# Substitutions in an antibody Fv against TsaE

The target is the bacterial tRNA threonylcarbamoyladenosine biosynthesis protein TsaE.

Target sequence: MSRYDSRQMPHVLDIVSHSAAQTVRIGHRLGELLGPGDTLLLYGDFGAGKTHLTKGIAQGLGSDDMVNSPSFVLINEYRSGLAHRRAPIYHIDLYRIEDPAALVGIGLDDALDGHGICVIEWAERLDALLPPEHLAIHLRHVSETKRSLRFEPHGQRAADLIESLKRTAFA

Starting Fv, numbered sequentially along each chain: VH: QVQLVQSGAEVKKPGASVKVSCKASGYTDTWYFMHWVRQAPGQGLEWMGRIVLFRGTTKYAPRLQDRVTMTRDTSTSTVYMELSSLRSEDTAVYYCAREEDNEGFQYWGQGTTVTVSS VL: DVVMTQSPLSLPVTLGQPASISCKSSQSSVFLNGQSLLHWFQQRPGQSPRRLIYKGSNRASGVPDRFSGSGSGTDFTLKISRVEAEDVGVYYCMQHLGGLYTFGQGTRLEIK

The predicted pose of the binder on its target:
């Protein structure tokens, strides 16, 4: 009489990236799997690789746009370049935002539940605005060239995304 | 080119439900929103809600949220809108409309006339 | 709730003359990236609507260059530089900042 299946595998994925180029490549493989409404939350200190991962993600979505840190700009928009899969890629940095609830009336909720793919830095600031379905990515400095990436899916879509990443990127 | 083809006209009694379909043909994928918009005789356009094809999630106009349900079948590229507890005020032409990239509605169906009369 | 107000509601125009339609939103349509989530549609008699202008000023594919959109924030304008017989119909603005889609009440364009 239990709906629980204890044989279901955890979906957490841990990767060590050995270079900035490898971090970009991981992002590229992830980007190839993304679609409208997907939200990625990037956690980690400055220099942990968040912008390199985002560059890879944009490349996997076919974007020709130059990816840079949005630290002086709340949101950068990149366009997907895949022929029939045109969606905005919202690269959002909440570092300078004390109260993100103030952004709801001017489009934060649209970005999070809208047509685009969101990549959000400093996501710990979202608090109550945290979308229930998202992929959390924790980047940590390990050494000069190495980074640790932990992928924590929240919700079924994110779990499926990580299982697809395991099969297509690392088989 | 994308084309949206809707199901045929419906005549219903007050209190009944109606389910209108919208089938996408031509070049299609799941990277879009499908909206439903209705227009009562001699009136303007009223947005009813939308479904995200990729994820299947919905958002409805607050005045209709307790009576409208939208679903999709990605295998047939078909979206459905069901409106329950029909009233005479629900007499309208019902349109499906496809939106990409926050750019408004690029493609519109031909409309489905729903008449609610006793 | 957002209110979209169009003026005029009825617009008789002589062929070949310009036409201008105003759309005012009760709150800003500007998204975080600076783009206006405001669009214009045309509905010819007996037909489905079609998109004319998106994000305030971008002309949709297949729309003649006599149509143009301008404005930002709460005030937007659709202009037709030289009205032709095929332009008869009803014109709607629509705004969707905040995730709810709201149409203006429409402007009926007729040839005098």
């Amino acid at each position: 009489m239990s709906r629980y299946d204890s044989r279901q595998m955890p979906h957490v994925l841990d990767i060590v990236s050995h270079s900035a180029a490898q971090t970009v490549r991981i992002g590229h493989r992830l980007g190839e799997l993304l679609g409208p409404g997907d939200t990625l939350l990037l956690y980690g200190d400055f220099g942990a690789g968040k912008t390199h991962l985002t560059k890879g993600i944009a490349q996997g979505l076919g974007s020709d746009d130059m990816v840079n840190s949005p630290s002086f700009v709340l949101i950068n928009e990149y366009r997907s370049g895949l022929a029939h899969r045109r969606a905005p890629i919202y690269h959002i940095d909440l570092y300078r935002i004390e109260d993100p609830a103030a952004l709801v009336g001017i489009g934060l909720d649209d970005a999070l539940d809208g047509h685009g793919i969101c990549v959000i830095e400093w996501a710990e600031r979202l608090d109550a605005l945290l979308p229930p379905e998202h992929l959390a990515i924790h980047l940590r400095h390990v050494s000069e060239t190495k980074r640790s990436l932990r992928f924590e899916p929240h919700g079924q879509r994110a779990a499926d995304l990580i299982e697809s990443l395991k099969r297509t990127a690392f088989a | 080119q994308v084309q949206l083809v809707q199901s045929g006209a419906e005549v219903k009694k007050p209190g009944a439900s109606v389910k209108v379909s919208c089938k996408a043909s031509g070049y299609t994928d799941t990277w879009y929103f499908m909206h439903w918009v209705r227009q009562a005789p001699g009136q303007g356009l009223e947005w009813m809600g939308r479904i995200v094809l990729f994820r299947g999630t919905t958002k409805y106009a607050p005045r209709l949220q307790d009576r409208v349900t939208m679903t999709r079948d990605t295998s047939t590229s078909t979206v459905y809108m069901e409106l329950s507890s029909l009233r005479s005020e629900d007499t309208a032409v019902y349109y499906c409309a496809r939106e990409e990239d926050n750019e408004g509605f690029q493609y519109w169906g031909q409309g489905t006339t729903v008449t609610v009369s006793s | 709730d957002v209110v979209m107000t169009q003026s005029p509601l009825s617009l008789p125009v002589t062929l070949g003359q310009p036409a201008s339609i105003s759309c005012k939103s009760s709150q800003s349509s500007v998204f975080l990236n600076g783009q206006s989530l405001l669009h214009w549609f045309q509905q010819r008699p007996g037909q489905s609507p079609r998109r004319l202008i998106y994000k305030g000023s971008n002309r949709a594919s297949g729309v003649p260059d006599r149509f143009s959109g301008s404005g930002s924030g709460t005030d937007f304008t659709l202009k037709i530089s030289r009205v032709e017989a095929e332009d008869v119909g009803v014109y709607y603005c629509m705004q969707h900042l905040g995730g709810l889609y709201t149409f203006g009440q429409g402007t009926r364009l007729e040839i005098k």

All structures and outcomes here reflect how a prediction model sees the interface, and none is a laboratory measurement.

## CDR-L3 and the acidic patch

The first variant carries VL Tyr101Arg, replacing a tyrosine that only grazes target His115. It ranks higher than the start and becomes the incumbent. The arginine forms a salt bridge with target Asp113, which also pairs with VH Arg50. This added charge pairing probably outweighs the contacts lost between VH Glu99 and target His115 and between VH Asn102 and target Tyr90.

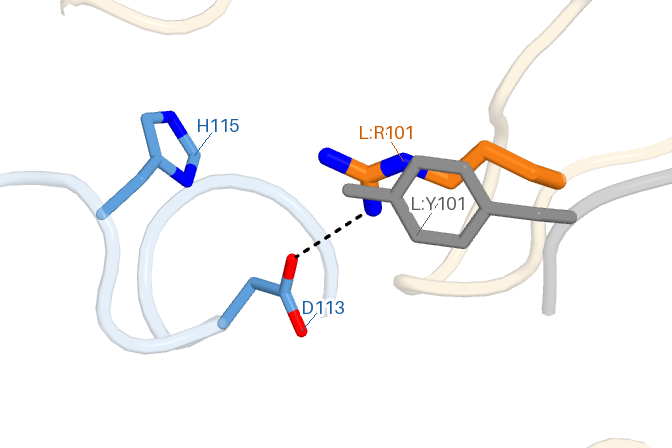
VL Tyr101Arg, with the old side chain in gray, the new one in orange, and target Asp113 and His115 in blue. These views use one predicted model apiece and draw its polar contacts as dashes; the text counts only contacts that most of the models share.

VL Gly99Asn changes a glycine whose backbone hydrogen-bonds to target Asp110. By the model, binding becomes far less likely. No reliable pose emerges, but the loop may need a backbone shape or a close approach that glycine allows.

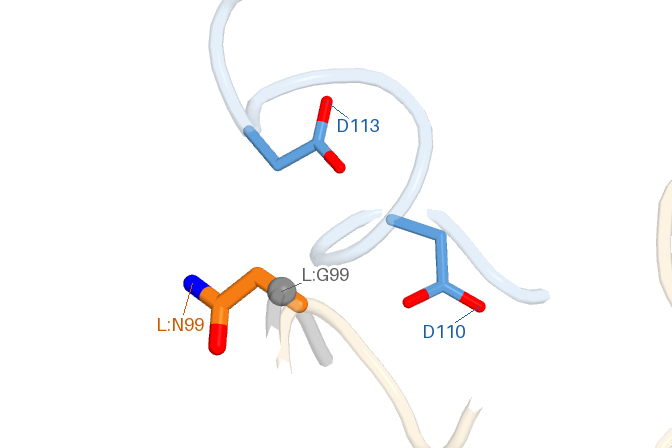
VL Gly99Asn beside target Asp110 and Asp113.

In VL Leu97Asn, the original leucine just brushes target Asp110. The ranking is essentially unchanged, and the incumbent stays. Asparagine makes the same marginal contact, suggesting that neither side chain contributes much.

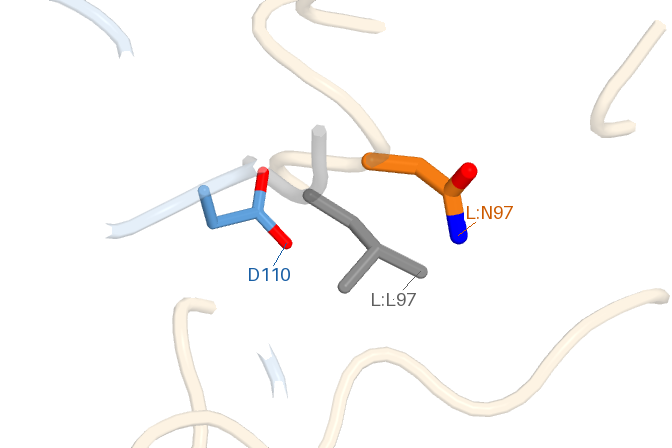
VL Leu97Asn near target Asp110.

## The VH loops and CDR-L3

VH Asp29Asn + Phe54Asn alters an aspartate in faint contact with target His84 and Arg85, and a ring resting against target Gly35, Pro36 and Arg157. The variant ranks far lower and cannot be placed with confidence. Losing the ring's nonpolar packing is the likelier cause, although the pair does not separate the two effects.

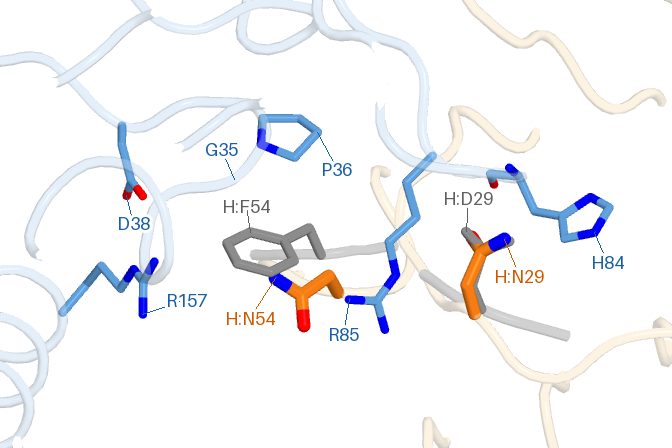
VH Asp29Asn + Phe54Asn laid onto the incumbent's pose, with target Gly35, Pro36, His84, Arg85 and Arg157.

VH Val52His + Asp101Tyr replaces a valine that skims target Gly114 and an aspartate lying against target Arg86. The model finds this variant much less likely to bind and gives it no dependable pose. Either larger side chain could crowd the interface, and removing a negative charge near target arginines may also cost something.

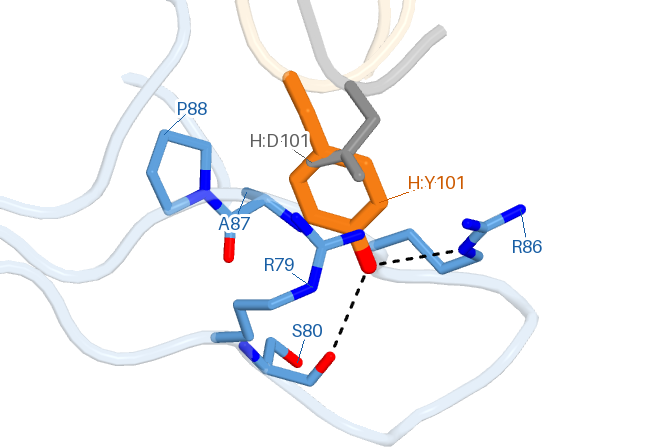
VH Asp101Tyr with target Arg79, Arg86, Ala87 and Pro88.

Next comes VH Trp31Asp + Arg55Thr. The tryptophan spans target Gly35, Pro36, Arg85, Arg86 and Ala87. The arginine forms salt bridges with target Asp38 and Glu133, hydrogen-bonds to the Gly37 backbone and lies against the like-charged Arg157. This pair ranks far below the incumbent, with its placement uncertain. Loss of the broad aromatic surface, the charge pairing or both could be responsible.

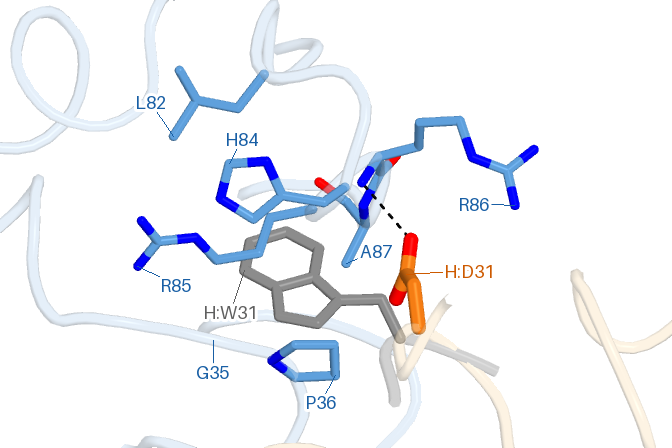
VH Trp31Asp among target Gly35, Pro36, Arg85, Arg86 and Ala87.

VH Tyr27Phe + VL Gly99Pro changes a tyrosine leaning on target His84 and the glycine bonded to target Asp110. Predicted binding is far less likely, and no trustworthy pose results. Proline restricts the backbone and lacks an amide hydrogen, so the result fits a need for glycine, as with VL Gly99Asn. A cost from losing the tyrosine hydroxyl cannot be excluded.

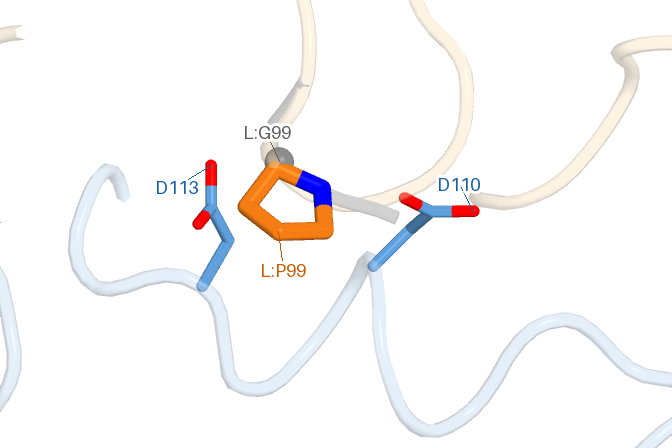
VL Gly99Pro laid onto the incumbent's pose, with target Asp110 and Asp113.

VH Trp31Tyr changes only the residue that bridges the target loops around Pro36 and Arg86. It ranks far lower, and the model settles on no clear arrangement. Aromatic character alone seems insufficient, perhaps because covering both loops takes the larger indole ring.

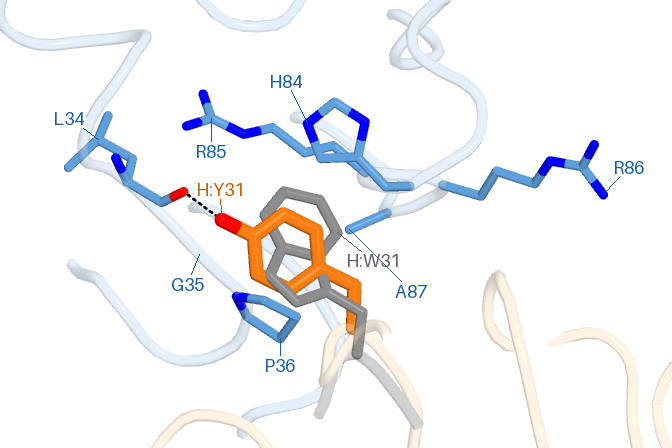
VH Trp31Tyr with target Gly35, Pro36, Arg85, Arg86 and Ala87.

## CDR-L1 and the surface around target Ala111

VL Phe31Gly + Leu32Ile is made on an incumbent that still carries only VL Tyr101Arg. The phenylalanine sits against target Asp110 and Ala111, and the leucine against target Ile75. The variant is more likely to bind, by the model, and both substitutions are carried forward.

VL Gly31 lightly touches target Ile106, Gly107 and Asp110, while VL Ile32 settles against target Tyr90 and Ala111. The backbone hydrogen bonds from VL Gly98 and Gly99 to target Asp110 disappear. Removing the ring may let isoleucine reach a largely nonpolar patch, though neither substitution can be credited alone.

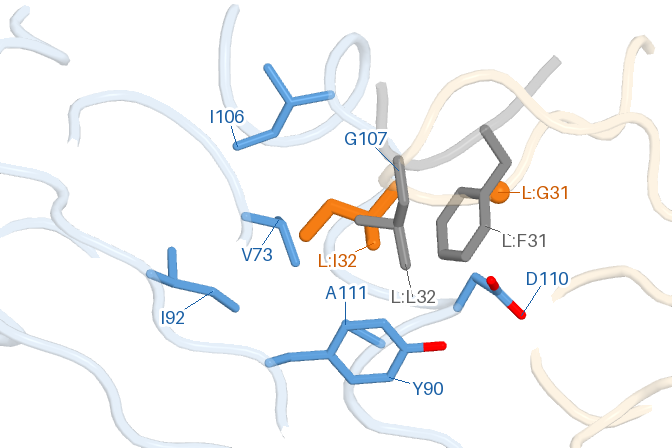
VL Phe31Gly + Leu32Ile with target Tyr90, Ile106, Gly107, Asp110 and Ala111.

VH Asp29Phe + VL Gly31Phe puts rings at two lightly engaged positions, the first near target His84 and Arg85 and the second near target Ile106, Gly107 and Asp110. The result ranks much lower than the new incumbent.

VH Phe29 finds no stable partner. VL Phe31 meets target Tyr90, Asp110 and Ala111, while VL Ile32 loses its contact with that alanine. The pose shifts, giving VH Trp31 and Tyr32 new hydrogen bonds but separating VH Tyr27 from target His84. The restored ring may compete with the isoleucine, or VH Phe29 may disturb its own loop.

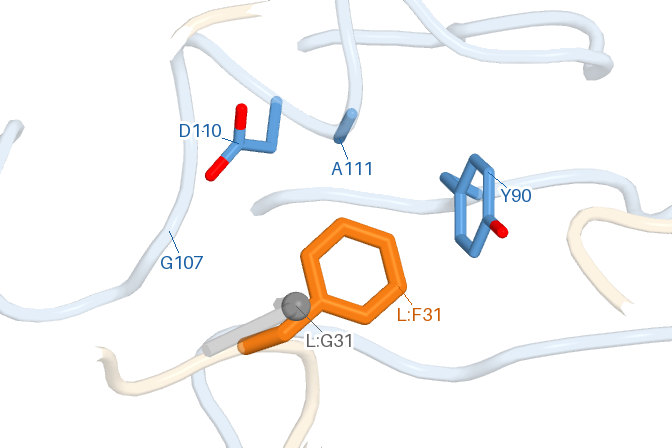
VL Gly31Phe with target Tyr90, Gly107, Asp110 and Ala111.

## The VH loops around target His115 and Pro36

VH Phe33Leu + Asp101Glu replaces a ring lying on target Gly114 and His115, and an aspartate that pairs with target Arg86 but sits near the like-charged Glu77. This variant ranks higher and takes over as the incumbent.

VH Leu33 keeps the contact with target His115, while VH Glu101 forms a salt bridge with target Arg79 and rests against Pro88. VH Trp31 gains contact with target Leu61 and Leu82, and VH Val52 with target Gly114. The longer acid may reach a better electrostatic setting, and the smaller leucine may let its neighbors sit closer, but their shares are unresolved.

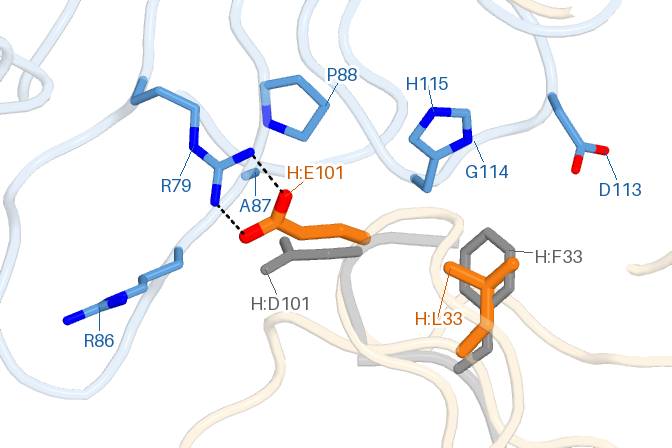
VH Phe33Leu + Asp101Glu with target Arg79, Arg86, Pro88, Gly114 and His115.

VH Phe54Tyr + Arg55Tyr alters the ring covering target Leu34, Gly35, Pro36 and Arg157, along with the arginine paired with target Asp38 and Glu133. The modelled likelihood of binding falls sharply, leaving no credible pose. Tyrosine cannot replace the salt bridges, and an added hydroxyl at VH position 54 may also fit poorly.

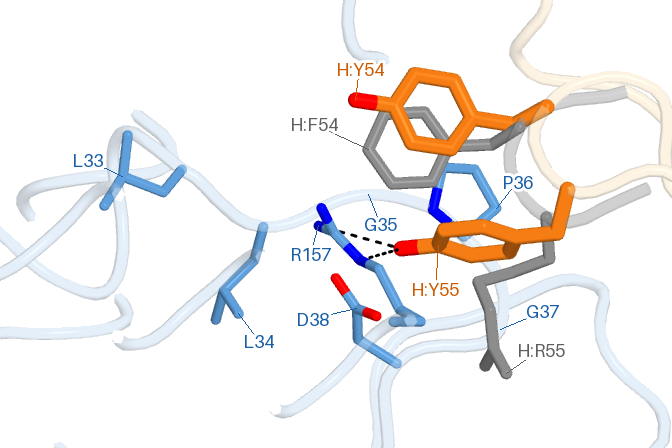
VH Phe54Tyr + Arg55Tyr with target Leu34, Gly35, Pro36, Asp38 and Arg157.

VH Arg50Ser + Phe54Trp changes the same ring and an arginine that holds target Asp113 through a salt bridge and a hydrogen bond to its backbone. The variant ranks far lower. VH Trp54 preserves the ring's contacts and adds a hydrogen bond to target Asp38, whereas VH Ser50 makes no lasting contact. That points to the lost arginine, although contacts also change elsewhere and the bulkier ring may contribute.

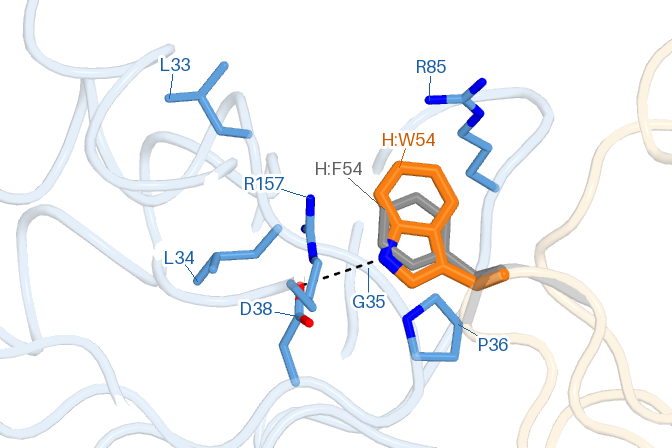
VH Phe54Trp with target Leu34, Gly35, Pro36, Asp38 and Arg157.

VH Phe54Gln, on its own, swaps the ring on target Leu34, Gly35, Pro36 and Arg157 for a flexible polar chain. By the model, this Fv is far less likely to bind, and its position is poorly defined. Together with the earlier asparagine variant, this suggests that the glycine and proline surface needs a flat, nonpolar partner.

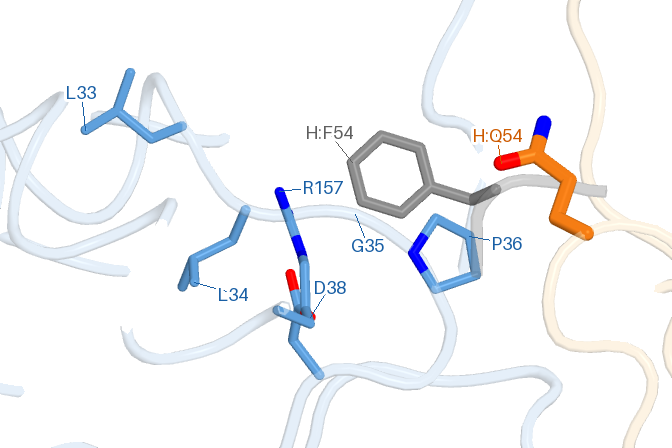
VH Phe54Gln with target Leu34, Gly35, Pro36 and Arg157.

VH Asn102Phe replaces an asparagine that hydrogen-bonds to target Asp110 and lies against His115. It ranks far below the incumbent. The ring contacts target Pro88, Tyr90 and His115, but the hydrogen bond is gone. VH Trp31, VH Phe54 and VL Ile32 also lose target Leu82, Leu34 and Gly107, respectively. The extra bulk probably gains local packing at the expense of the wider fit.

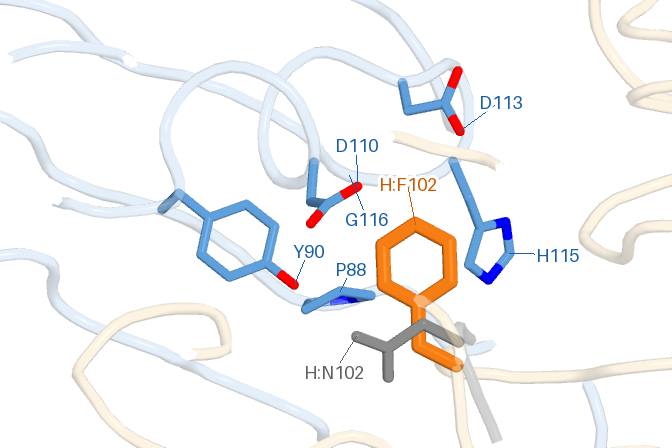
VH Asn102Phe with target Pro88, Tyr90, Asp110 and His115.

## The whole interface

The best design combines VH Phe33Leu + Asp101Glu with VL Phe31Gly + Leu32Ile + Tyr101Arg. It ranks far higher than the start, and its interface is predicted with confidence.

Final sequence: VH: QVQLVQSGAEVKKPGASVKVSCKASGYTDTWYLMHWVRQAPGQGLEWMGRIVLFRGTTKYAPRLQDRVTMTRDTSTSTVYMELSSLRSEDTAVYYCAREEENEGFQYWGQGTTVTVSS VL: DVVMTQSPLSLPVTLGQPASISCKSSQSSVGINGQSLLHWFQQRPGQSPRRLIYKGSNRASGVPDRFSGSGSGTDFTLKISRVEAEDVGVYYCMQHLGGLRTFGQGTRLEIK

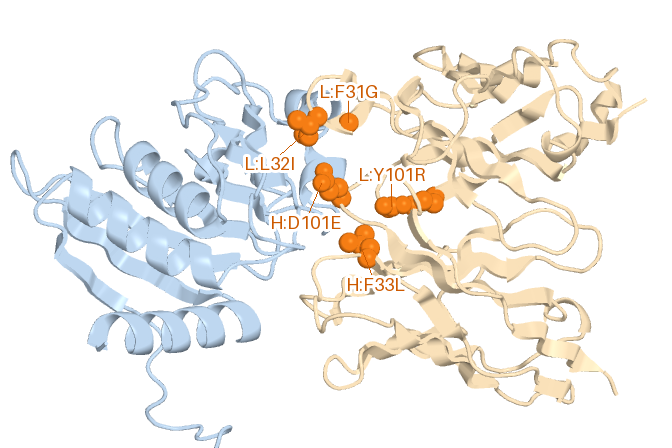
The final complex, with the target in pale blue, the binder in pale orange and side chains that differ from the start as orange spheres.

The predictions favor large nonpolar rings against the target's Gly35 and Pro36: phenylalanine at VH 54, and tryptophan at VH 31, which also reaches the Arg85 to Ala87 loop. They also favor complementary charges, with arginines at VH 50 and VL 101 for target Asp113, arginine at VH 55 for target Asp38 and Glu133, and glutamate at VH 101 for target Arg79. Of these charged positions, only VL 101 is tested alone.

Elsewhere, the model prefers a small polar asparagine at VH 102 and glycine at VL 99. Paired substitutions support leucine at VH 33 against target His115, and glycine at VL 31 beside an isoleucine at VL 32 that covers target Tyr90 and Ala111. The predictions argue against shrinking VH Trp31, making VH 54 polar, removing the CDR-H2 arginines, or adding bulk at VL 99 or VH 102.